Side-chain replacements in a nanobody designed against protein adenylyltransferase

The target is protein adenylyltransferase: MTLNDATNRAAGDYAAGGSDVRQLIEVADRDPHDAASGVFARTVLLAERGWAPTGDLSELQAIHRALFDGVYGDAGLLRTKDVKDHSTQRDAASDSGDESGRDEDPEAFFPAGLIDTGAMNISTELSEKRNLRNLDRDDFTRGLAKIYDELGYLHPFKGGNAMVLRIFASRLAHDAGWDLDWGLVSRQDYKQAKRLAYTGDISGFEKLFAAIQRPANPTRVFLIAGWDQGPAH

The starting nanobody, numbered sequentially rather than by an antibody scheme, is: QLQLVESGGGLVQAGGSLRLSCTASGSTDYMGWFRQGPGKEREFVAVIFIRRGRTYYVDSVKGRFTISRDNAKNTLYLQMNSLKSEDTAVYYCAAAGVGDDDEFDYWGKGTRVTVSS

Predicted structure:
Amino acid sequence: MTLNDATNRAAGDYAAGGSDVRQLIEVADRDPHDAASGVFARTVLLAERGWAPTGDLSELQAIHRALFDGVYGDAGLLRTKDVKDHSTQRDAASDSGDESGRDEDPEAFFPAGLIDTGAMNISTELSEKRNLRNLDRDDFTRGLAKIYDELGYLHPFKGGNAMVLRIFASRLAHDAGWDLDWGLVSRQDYKQAKRLAYTGDISGFEKLFAAIQRPANPTRVFLIAGWDQGPAH
Amino acid sequence: QLQLVESGGGLVQAGGSLRLSCTASGSTDYMGWFRQGPGKEREFVAVIFIRRGRTYYVDSVKGRFTISRDNAKNTLYLQMNSLKSEDTAVYYCAAAGVGDDDEFDYWGKGTRVTVSS
């Protein structure tokens, strides 16, 4: 995520205690075509205010609303159309030289008409696993990878799903005693993990989370650090 | 054109079990069951995503119904246990075909399940 110069300076003023988050949002919103700066300012507000950790679709919607209210017209609203996941396709500008890219259909996300049902199934599973609390490191990693993959396929919003999902996963991890360093996630490793998960193999996500998972730090700011450096799409 | 043929419906006492089957003539991205009770709209029951094997259920059947698939026979199953009178319905097999329109585009003619008290 790249911030415009004014927003970057306002973020510095905020971090130094020279202004509040409302001033950061005001500066970020001066250019309505720079959604990235507007969303960044709103992540800072979200970190200050917190949100209800309900562990269900309403939490995802609340996070999405907080990030995109005043930036996009669909903040907090579920998608109504079926969509395909193009993020696992090879980049056209890849230096690999592999021209064998096949005309295969991209993988479908969860059917839009069933998002409420899918979300309820996932939140019930999470509740039955006691929100992944009181697990050793390896069991937590496997449980997080499974829930993360299922929510990724749920894909409840038109856009911003990855950002919402990272924030939700970080909150879930923190409450269970772990922090996630999303800054360590490579785009290539994330794409590979998604390709494997489409076949039912979540070992890519297990490896990814094992690499970025740390014992929890009590500072709330750490929970969302590096979230703008996360996986594609 | 994908064809879906259901079987296994019948009359059963409350608390009993039935197993529904649905054979598909071709490849699908996901398959599921819907049902329509007397005077009611058709409702979702369960779905299985074929490649990942992940399943989802409507809340009213979770823990009692199990959706599964035999990939070699291209056959979808619904094991229905602990049946209740409110499970009485025509059960429809449905599938999403391979393509841009991944909604449930293909439907069987249905199989009737009657649960007597």
């Amino acid at each position: 995520m790249t911030l415009n110069d004014a927003t970057n300076r306002a973020a510095g003023d905020y971090a130094a205690g020279g202004s509040d988050v409302r001033q950061l949002i005001e500066v970020a919103d001066r250019d309505p075509h720079d959604a990235a700066s507007g969303v960044f300012a709103r992540t800072v507000l979200l970190a200050e205010r917190g949100w209800a950790p309900t562990g269900d679709l309403s939490e995802l919607q609340a996070i999405h609303r907080a990030l995109f209210d005043g930036v996009y017209g669909d903040a907090g609203l579920l998608r109504t159309k079926d969509v395909k996941d193009h993020s696992t396709q090879r980049d056209a500008a890849s230096d690999s030289g592999d021209e064998s890219g096949r005309d295969e259909d991209p993988e479908a996300f969860f059917p839009a008409g069933l998002i409420d049902t899918g979300a309820m199934n996932i939140s019930t599973e999470l509740s039955e696993k006691r929100n992944l609390r009181n697990l050793d490191r390896d069991d937590f990693t496997r449980g997080l990878a499974k829930i993360y993959d299922e929510l990724g396929y749920l894909h409840p919003f038109k856009g911003g799903n990855a950002m919402v999902l990272r924030i939700f996963a970080s909150r879930l991890a923190h409450d269970a005693g772990w922090d996630l360093d999303w800054g360590l996630v490579s785009r290539q490793d994330y794409k590979q993990a998604k390709r494997l998960a489409y076949t039912g193999d979540i070992s890519g996500f297990e490896k990814l989370f094992a690499a970025i998972q740390r014992p929890a730090n009590p500072t709330r700011v750490f929970l969302i650090a590096g979230w703008d450096q996360g996986p594609a799409h | 054109q994908l064809q879906l043929v259901e079987s296994g419906g019948g009359l059963v006492q409350a608390g009993g079990s039935l197993r529904l089957s649905c054979t598909a003539s071709g490849s699908t991205d996901y398959m599921g069951w819907f049902r329509q009770g007397p005077g009611k709209e058709r409702e979702f029951v369960a779905v299985i995503f074929i490649r990942r094997g992940r399943t989802y259920y409507v809340d009213s059947v979770k823990g009692r119904f199990t959706i599964s698939r035999d990939n070699a026979k291209n056959t979808l199953y619904l094991q229905m246990n602990s049946l209740k009178s409110e499970d009485t319905a025509v059960y429809y097999c449905a599938a999403a075909g391979v393509g841009d329109d991944d909604e449930f585009d293909y439907w069987g003619k249905g199989t009737r399940v009657t649960v007597s008290s």

All structures and binding effects described here are predicted by computation, and none has been measured.

The first mutant changes binder arginine 51 to histidine. In the starting design, Arg51 forms a salt bridge with target Glu107. By the model, the mutant is far less likely to bind. It cannot be placed reliably on the target, so its contacts are unknown, but a shorter, mostly uncharged histidine would probably fail to keep the bridge.

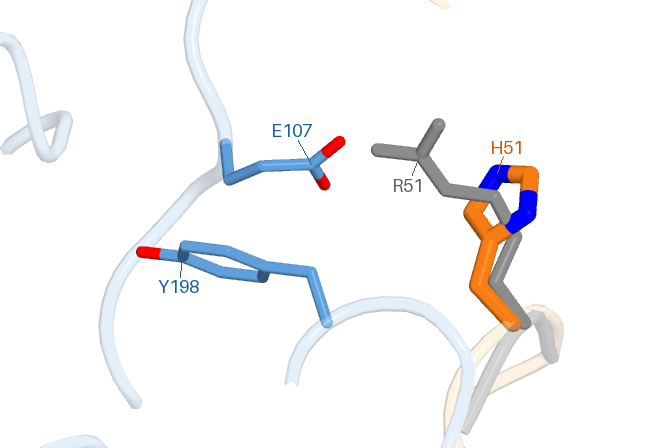
Arginine 51 to histidine, overlaid on the earlier pose near target Glu107 and Tyr198, with the old side chain gray, the new one orange and target residues blue. In every panel, a dashed line is a polar contact in that particular model; the description keeps to bonds found in a majority of the models.

The next replacement, also made in the starting design, is aspartate 102 to lysine. Binder Asp102 pairs with target Lys84 and rests against Ala108. This mutant is more likely to bind in the model and becomes the working design. Lys102 gives up both contacts and only grazes target Asp82. Positive charge may suit the surroundings of that acidic residue, although no new salt bridge forms.

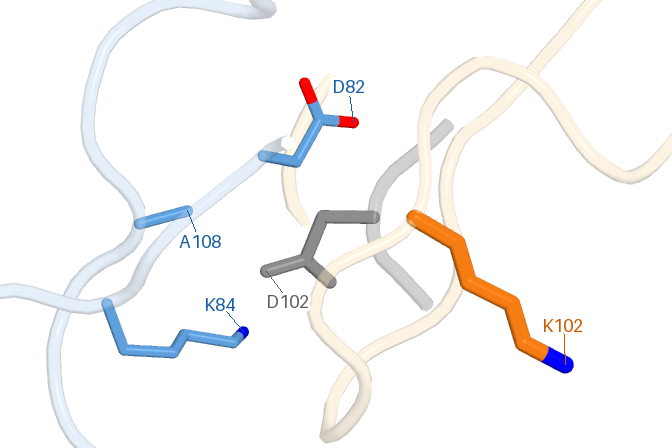
Aspartate 102 to lysine, with target Asp82, Lys84 and Ala108.

In the same binder loop, aspartate 100 to serine alters a residue that only brushes target Lys84. The predicted likelihood of binding rises, and the replacement is kept. Ser100 touches Lys84 just as lightly, so the contacts do not explain the gain. One possibility is that this loop benefits from shedding a poorly paired negative charge.

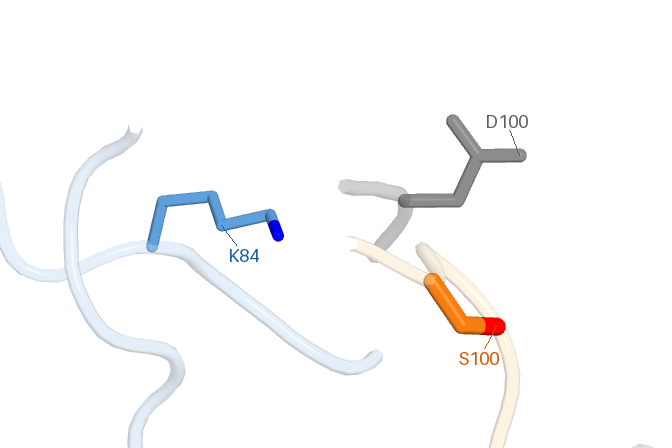
Aspartate 100 to serine, beside target Lys84.

Glutamate 103 to asparagine follows. Binder Glu103 lies against target Pro111 and the like-charged Asp82, makes a backbone hydrogen bond to Asp82, and hydrogen bonds to the main chain of Ala112 and Gly113. The model rates the mutant less likely to bind, and glutamate stays. Asn103 retains only the backbone bond to Asp82. The lost contacts may contribute, though one replacement cannot establish that they are needed.

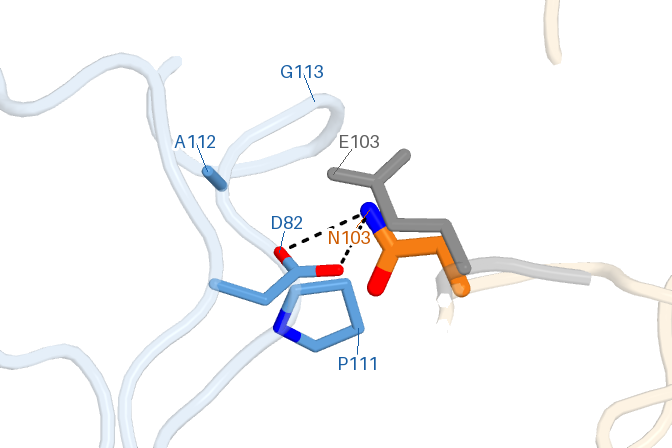
Glutamate 103 to asparagine, with target Asp82, Pro111, Ala112 and Gly113.

Another mutant changes binder arginine 54 to serine. Arg54 forms salt bridges with target Glu125 and Glu150 while sitting close to the positive Lys146. Binding is predicted to be more likely, and Ser54 joins Ser100 and Lys102 in the working design. The serine has no lasting contact with the target, but binder Arg52 gains a hydrogen bond to the backbone of target Ala197. Relief of repulsion from Lys146 and a better seated Arg52 may together outweigh the lost bridges.

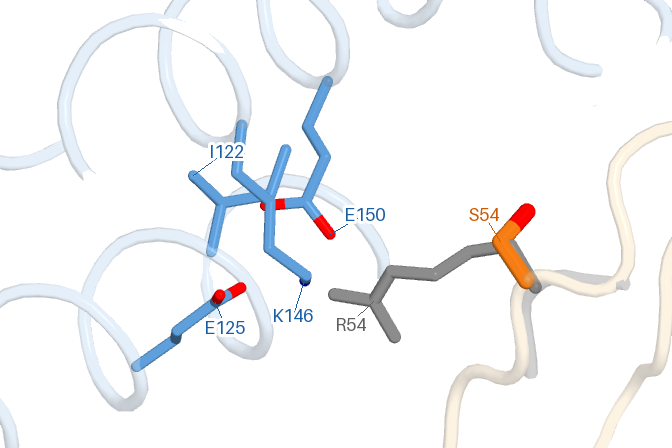
Arginine 54 to serine, with target Ile122, Glu125, Lys146 and Glu150.

The next replacement is arginine 52 to lysine. Binder Arg52 now forms a salt bridge with target Asp149, lies against Tyr153 and Tyr198, and bonds to the Ala197 backbone. By the model, this mutant is less likely to bind than the working design. Lys52 keeps all these interactions and adds a hydrogen bond between its backbone and that of Tyr198, so the contacts alone give no explanation. Arginine's flat guanidinium group may fit against the tyrosines better than lysine's compact amine.

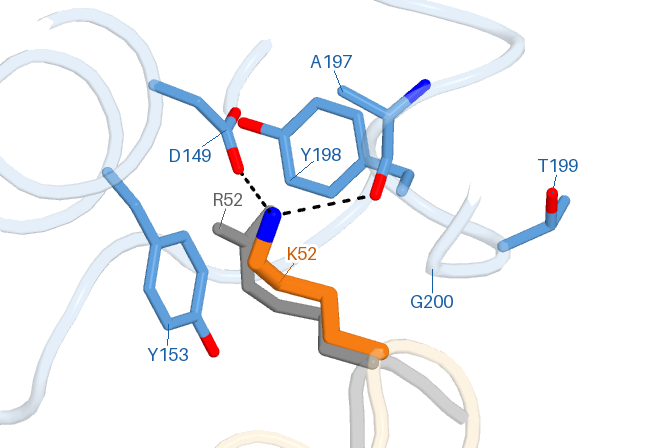
Arginine 52 to lysine, among target Asp149, Tyr153, Ala197 and Tyr198.

Arginine 52 to methionine puts a long, neutral side chain where the binder meets target Asp149, Tyr153, Ala197 and Tyr198. The computed likelihood of binding falls sharply. No dependable bound arrangement emerges. Methionine could in principle pack against tyrosines, but it cannot supply the salt bridge or donate a side-chain hydrogen bond, which suggests that length alone is insufficient.

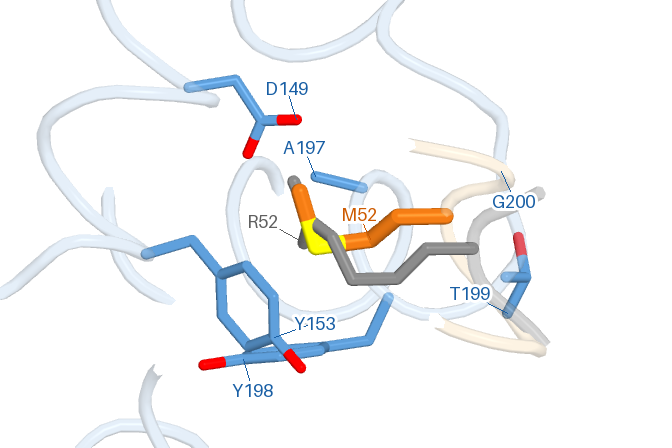
Arginine 52 to methionine, with target Asp149, Tyr153, Ala197 and Tyr198.

Glutamate 103 to lysine reverses the binder's charge beside target Asp82, at a residue that also contacts Pro111 and the backbone of Ala112 and Gly113. The mutant is less likely to bind, by the model, and is set aside. Lys103 makes only glancing contact with Asp82 and forms no salt bridge. Opposite charges apparently offer little here when the side chain does not settle against its partner.

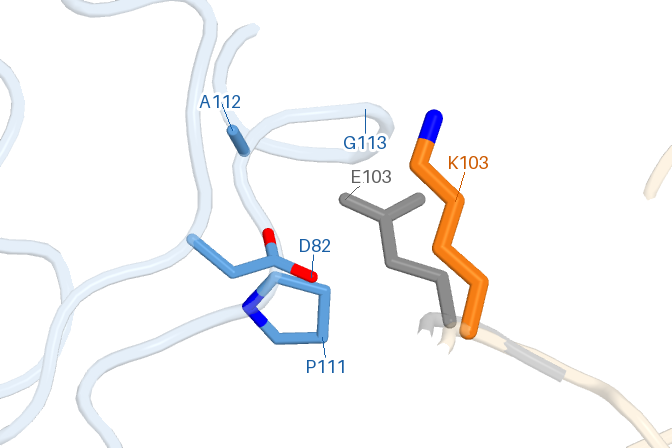
Glutamate 103 to lysine, near target Asp82, Pro111, Ala112 and Gly113.

Phenylalanine 49 to isoleucine exchanges a binder ring that touches target Phe110, Pro111 and Tyr153 for a smaller, branched group. The model finds binding about as likely as before, and the working design keeps Phe49. Ile49 reaches only Tyr153, which suggests that this position can spare its contacts with Phe110 and Pro111 if it remains hydrophobic.

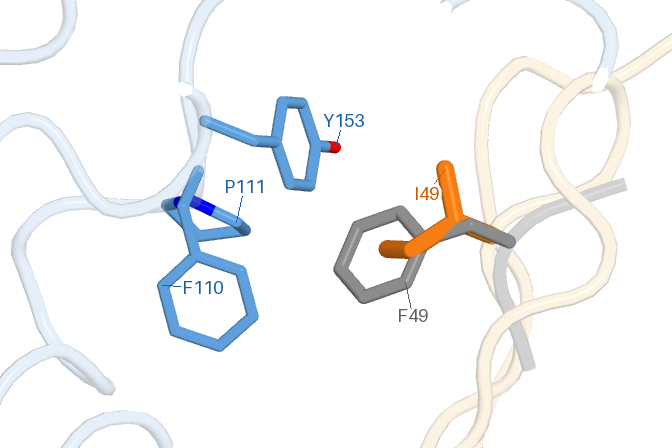
Phenylalanine 49 to isoleucine, with target Phe110, Pro111 and Tyr153.

With arginine 52 to tyrosine, an aromatic ring replaces the binder side chain that bonds to target Asp149 and Ala197 and lies against Tyr153 and Tyr198. Binding becomes far less likely in the model, which finds no trustworthy placement for the mutant. A rigid, neutral ring probably cannot reproduce arginine's pairing with Asp149, whatever packing it might offer the target tyrosines.

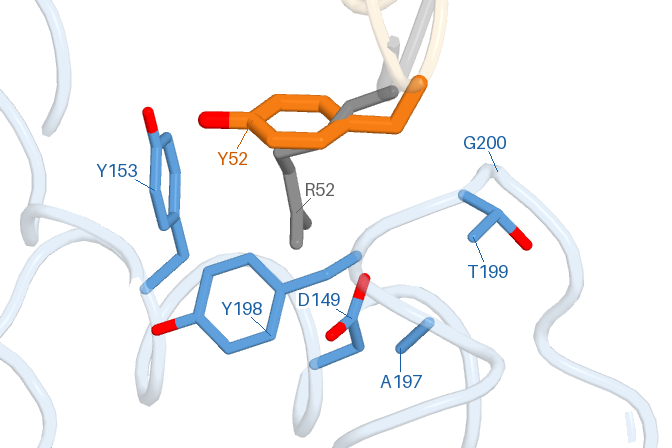
Arginine 52 to tyrosine, overlaid on the earlier pose with target Asp149, Tyr153, Ala197 and Tyr198.

Phenylalanine 49 to arginine brings a charge to the binder position facing target Phe110, Pro111 and Tyr153. This mutant is predicted to be much less likely to bind. Arg49 still touches Tyr153 and forms a salt bridge with target Glu107, while binder Arg51 loses its own bridge to Glu107 and instead packs against and hydrogen bonds to target Tyr198. Binder Tyr56 also gains contact with Tyr153. Isoleucine loses the same Phe110 and Pro111 contacts without evident cost, so the likelier causes are a charge in a hydrophobic patch and competition with Arg51.

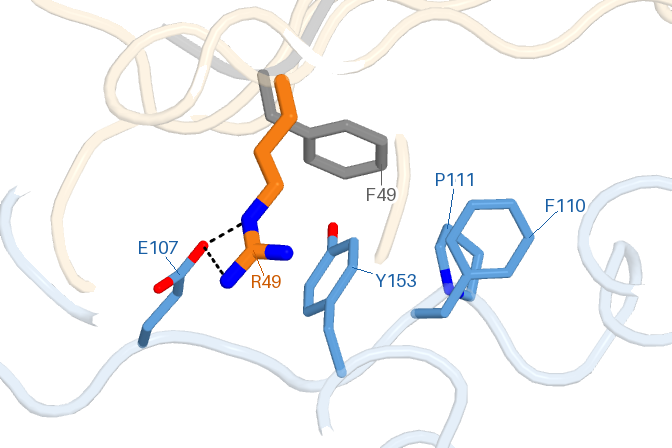
Phenylalanine 49 to arginine, with target Glu107, Phe110, Pro111 and Tyr153.

Glutamate 103 to alanine shortens the binder side chain that meets target Asp82, Pro111, Ala112 and Gly113. The modelled likelihood of binding is essentially unchanged, and Glu103 is retained. Ala103 makes only a backbone hydrogen bond to Asp82, just as asparagine does, so lost glutamate contacts cannot by themselves explain the asparagine and lysine results. Glutamate's hydrogen bonds may roughly offset its repulsion from Asp82, whereas those other polar side chains may give up contact with water for little return.

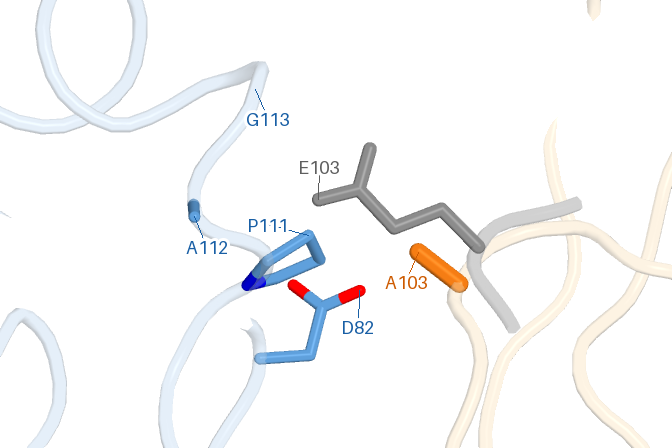
Glutamate 103 to alanine, with target Asp82, Pro111, Ala112 and Gly113.

Tyrosine 30 to tryptophan enlarges a binder ring that rests on target Pro111. By the model, the mutant is far less likely to bind. Trp30 keeps the Pro111 contact and also reaches target Ala108, and binder Glu103 gains a backbone hydrogen bond to target Asp82. These added contacts do not account for the decline. The bulkier ring may fit this target loop awkwardly, or the tyrosine hydroxyl may matter.

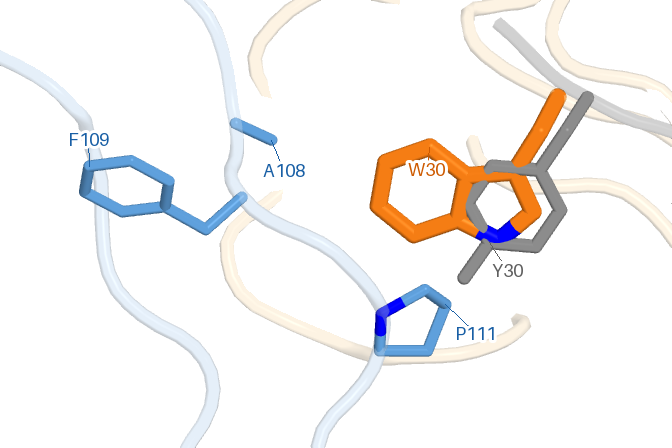
Tyrosine 30 to tryptophan, beside target Ala108, Phe109 and Pro111.

Arginine 51 to lysine changes the binder's partner for target Glu107. The mutant is about as likely to bind as the working design, by the model, and Arg51 stays. Lys51 preserves the salt bridge. Taken with the histidine result, this suggests that the position needs a long, positive side chain and is indifferent to which of the two supplies it.

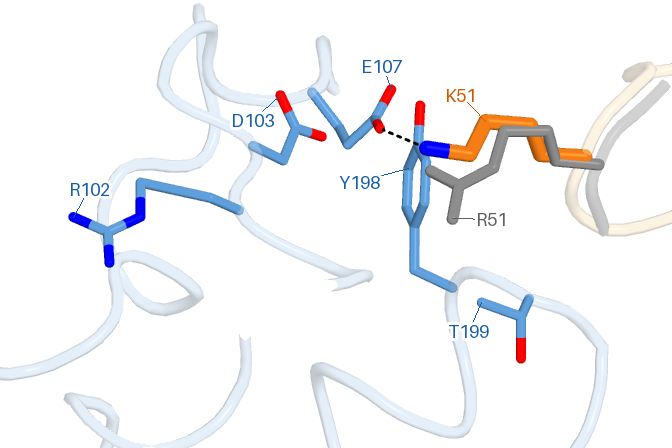
Arginine 51 to lysine, with target Arg102, Asp103, Glu107, Tyr198 and Thr199.

Arginine 52 to asparagine places a small polar amide at the binder position that engages target Asp149, Tyr153, Ala197 and Tyr198. The model makes binding much less likely and yields no reliable complex. Asparagine can donate hydrogen bonds, but it presumably lacks both the reach and the charge that this site favors.

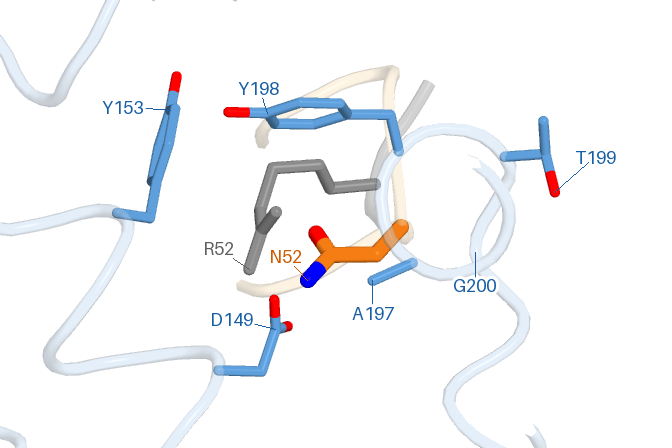
Arginine 52 to asparagine, with target Asp149, Tyr153, Ala197 and Tyr198.

The best design of the series carries arginine 54 to serine, aspartate 100 to serine and aspartate 102 to lysine. By the model it is far more likely to bind than the starting nanobody, and its interface is predicted with confidence. Its sequence is: QLQLVESGGGLVQAGGSLRLSCTASGSTDYMGWFRQGPGKEREFVAVIFIRRGSTYYVDSVKGRFTISRDNAKNTLYLQMNSLKSEDTAVYYCAAAGVGSDKEFDYWGKGTRVTVSS

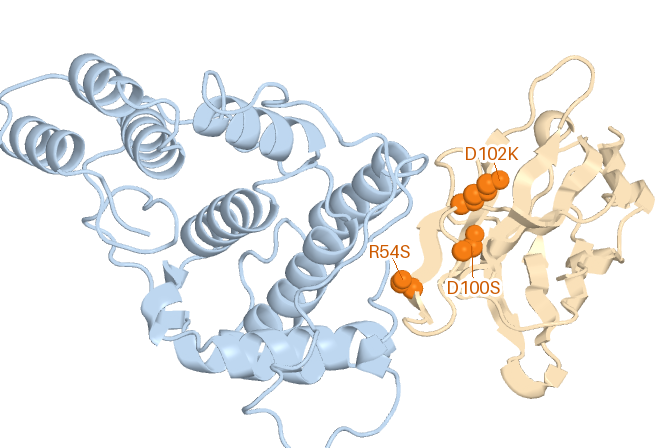
The final complex, with the target pale blue, the binder pale orange and side chains that differ from the start as orange spheres.

The predictions favor a binder with two positive anchors beside a hydrophobic surface. Position 52 is the most demanding of those varied, preferring arginine for target Asp149, Tyr153, Tyr198 and the Ala197 backbone. Lysine does worse there, and every neutral residue tried does far worse. Position 51 accepts arginine or lysine opposite target Glu107, but not histidine. Position 49 suits phenylalanine or isoleucine and disfavors arginine, while position 30 strongly prefers tyrosine to tryptophan against target Pro111.

The rest of the modelled interface is not varied, so its preferences remain open. Binder Phe44 lies against target Leu114 and Thr117, binder Phe104 against Leu114, and binder Tyr56 against Phe110, Gly118 and Asn121. Binder Tyr57 adds a backbone hydrogen bond to Asn121.

Elsewhere on the binder, the predictions favor serine over arginine at 54, near target Lys146, and serine at 100 and lysine at 102 over aspartates. Position 103 tolerates glutamate or alanine better than asparagine or lysine. Adding contacts for their own sake is best avoided on this target: two favored replacements give up salt bridges, while several disfavored ones create new interactions.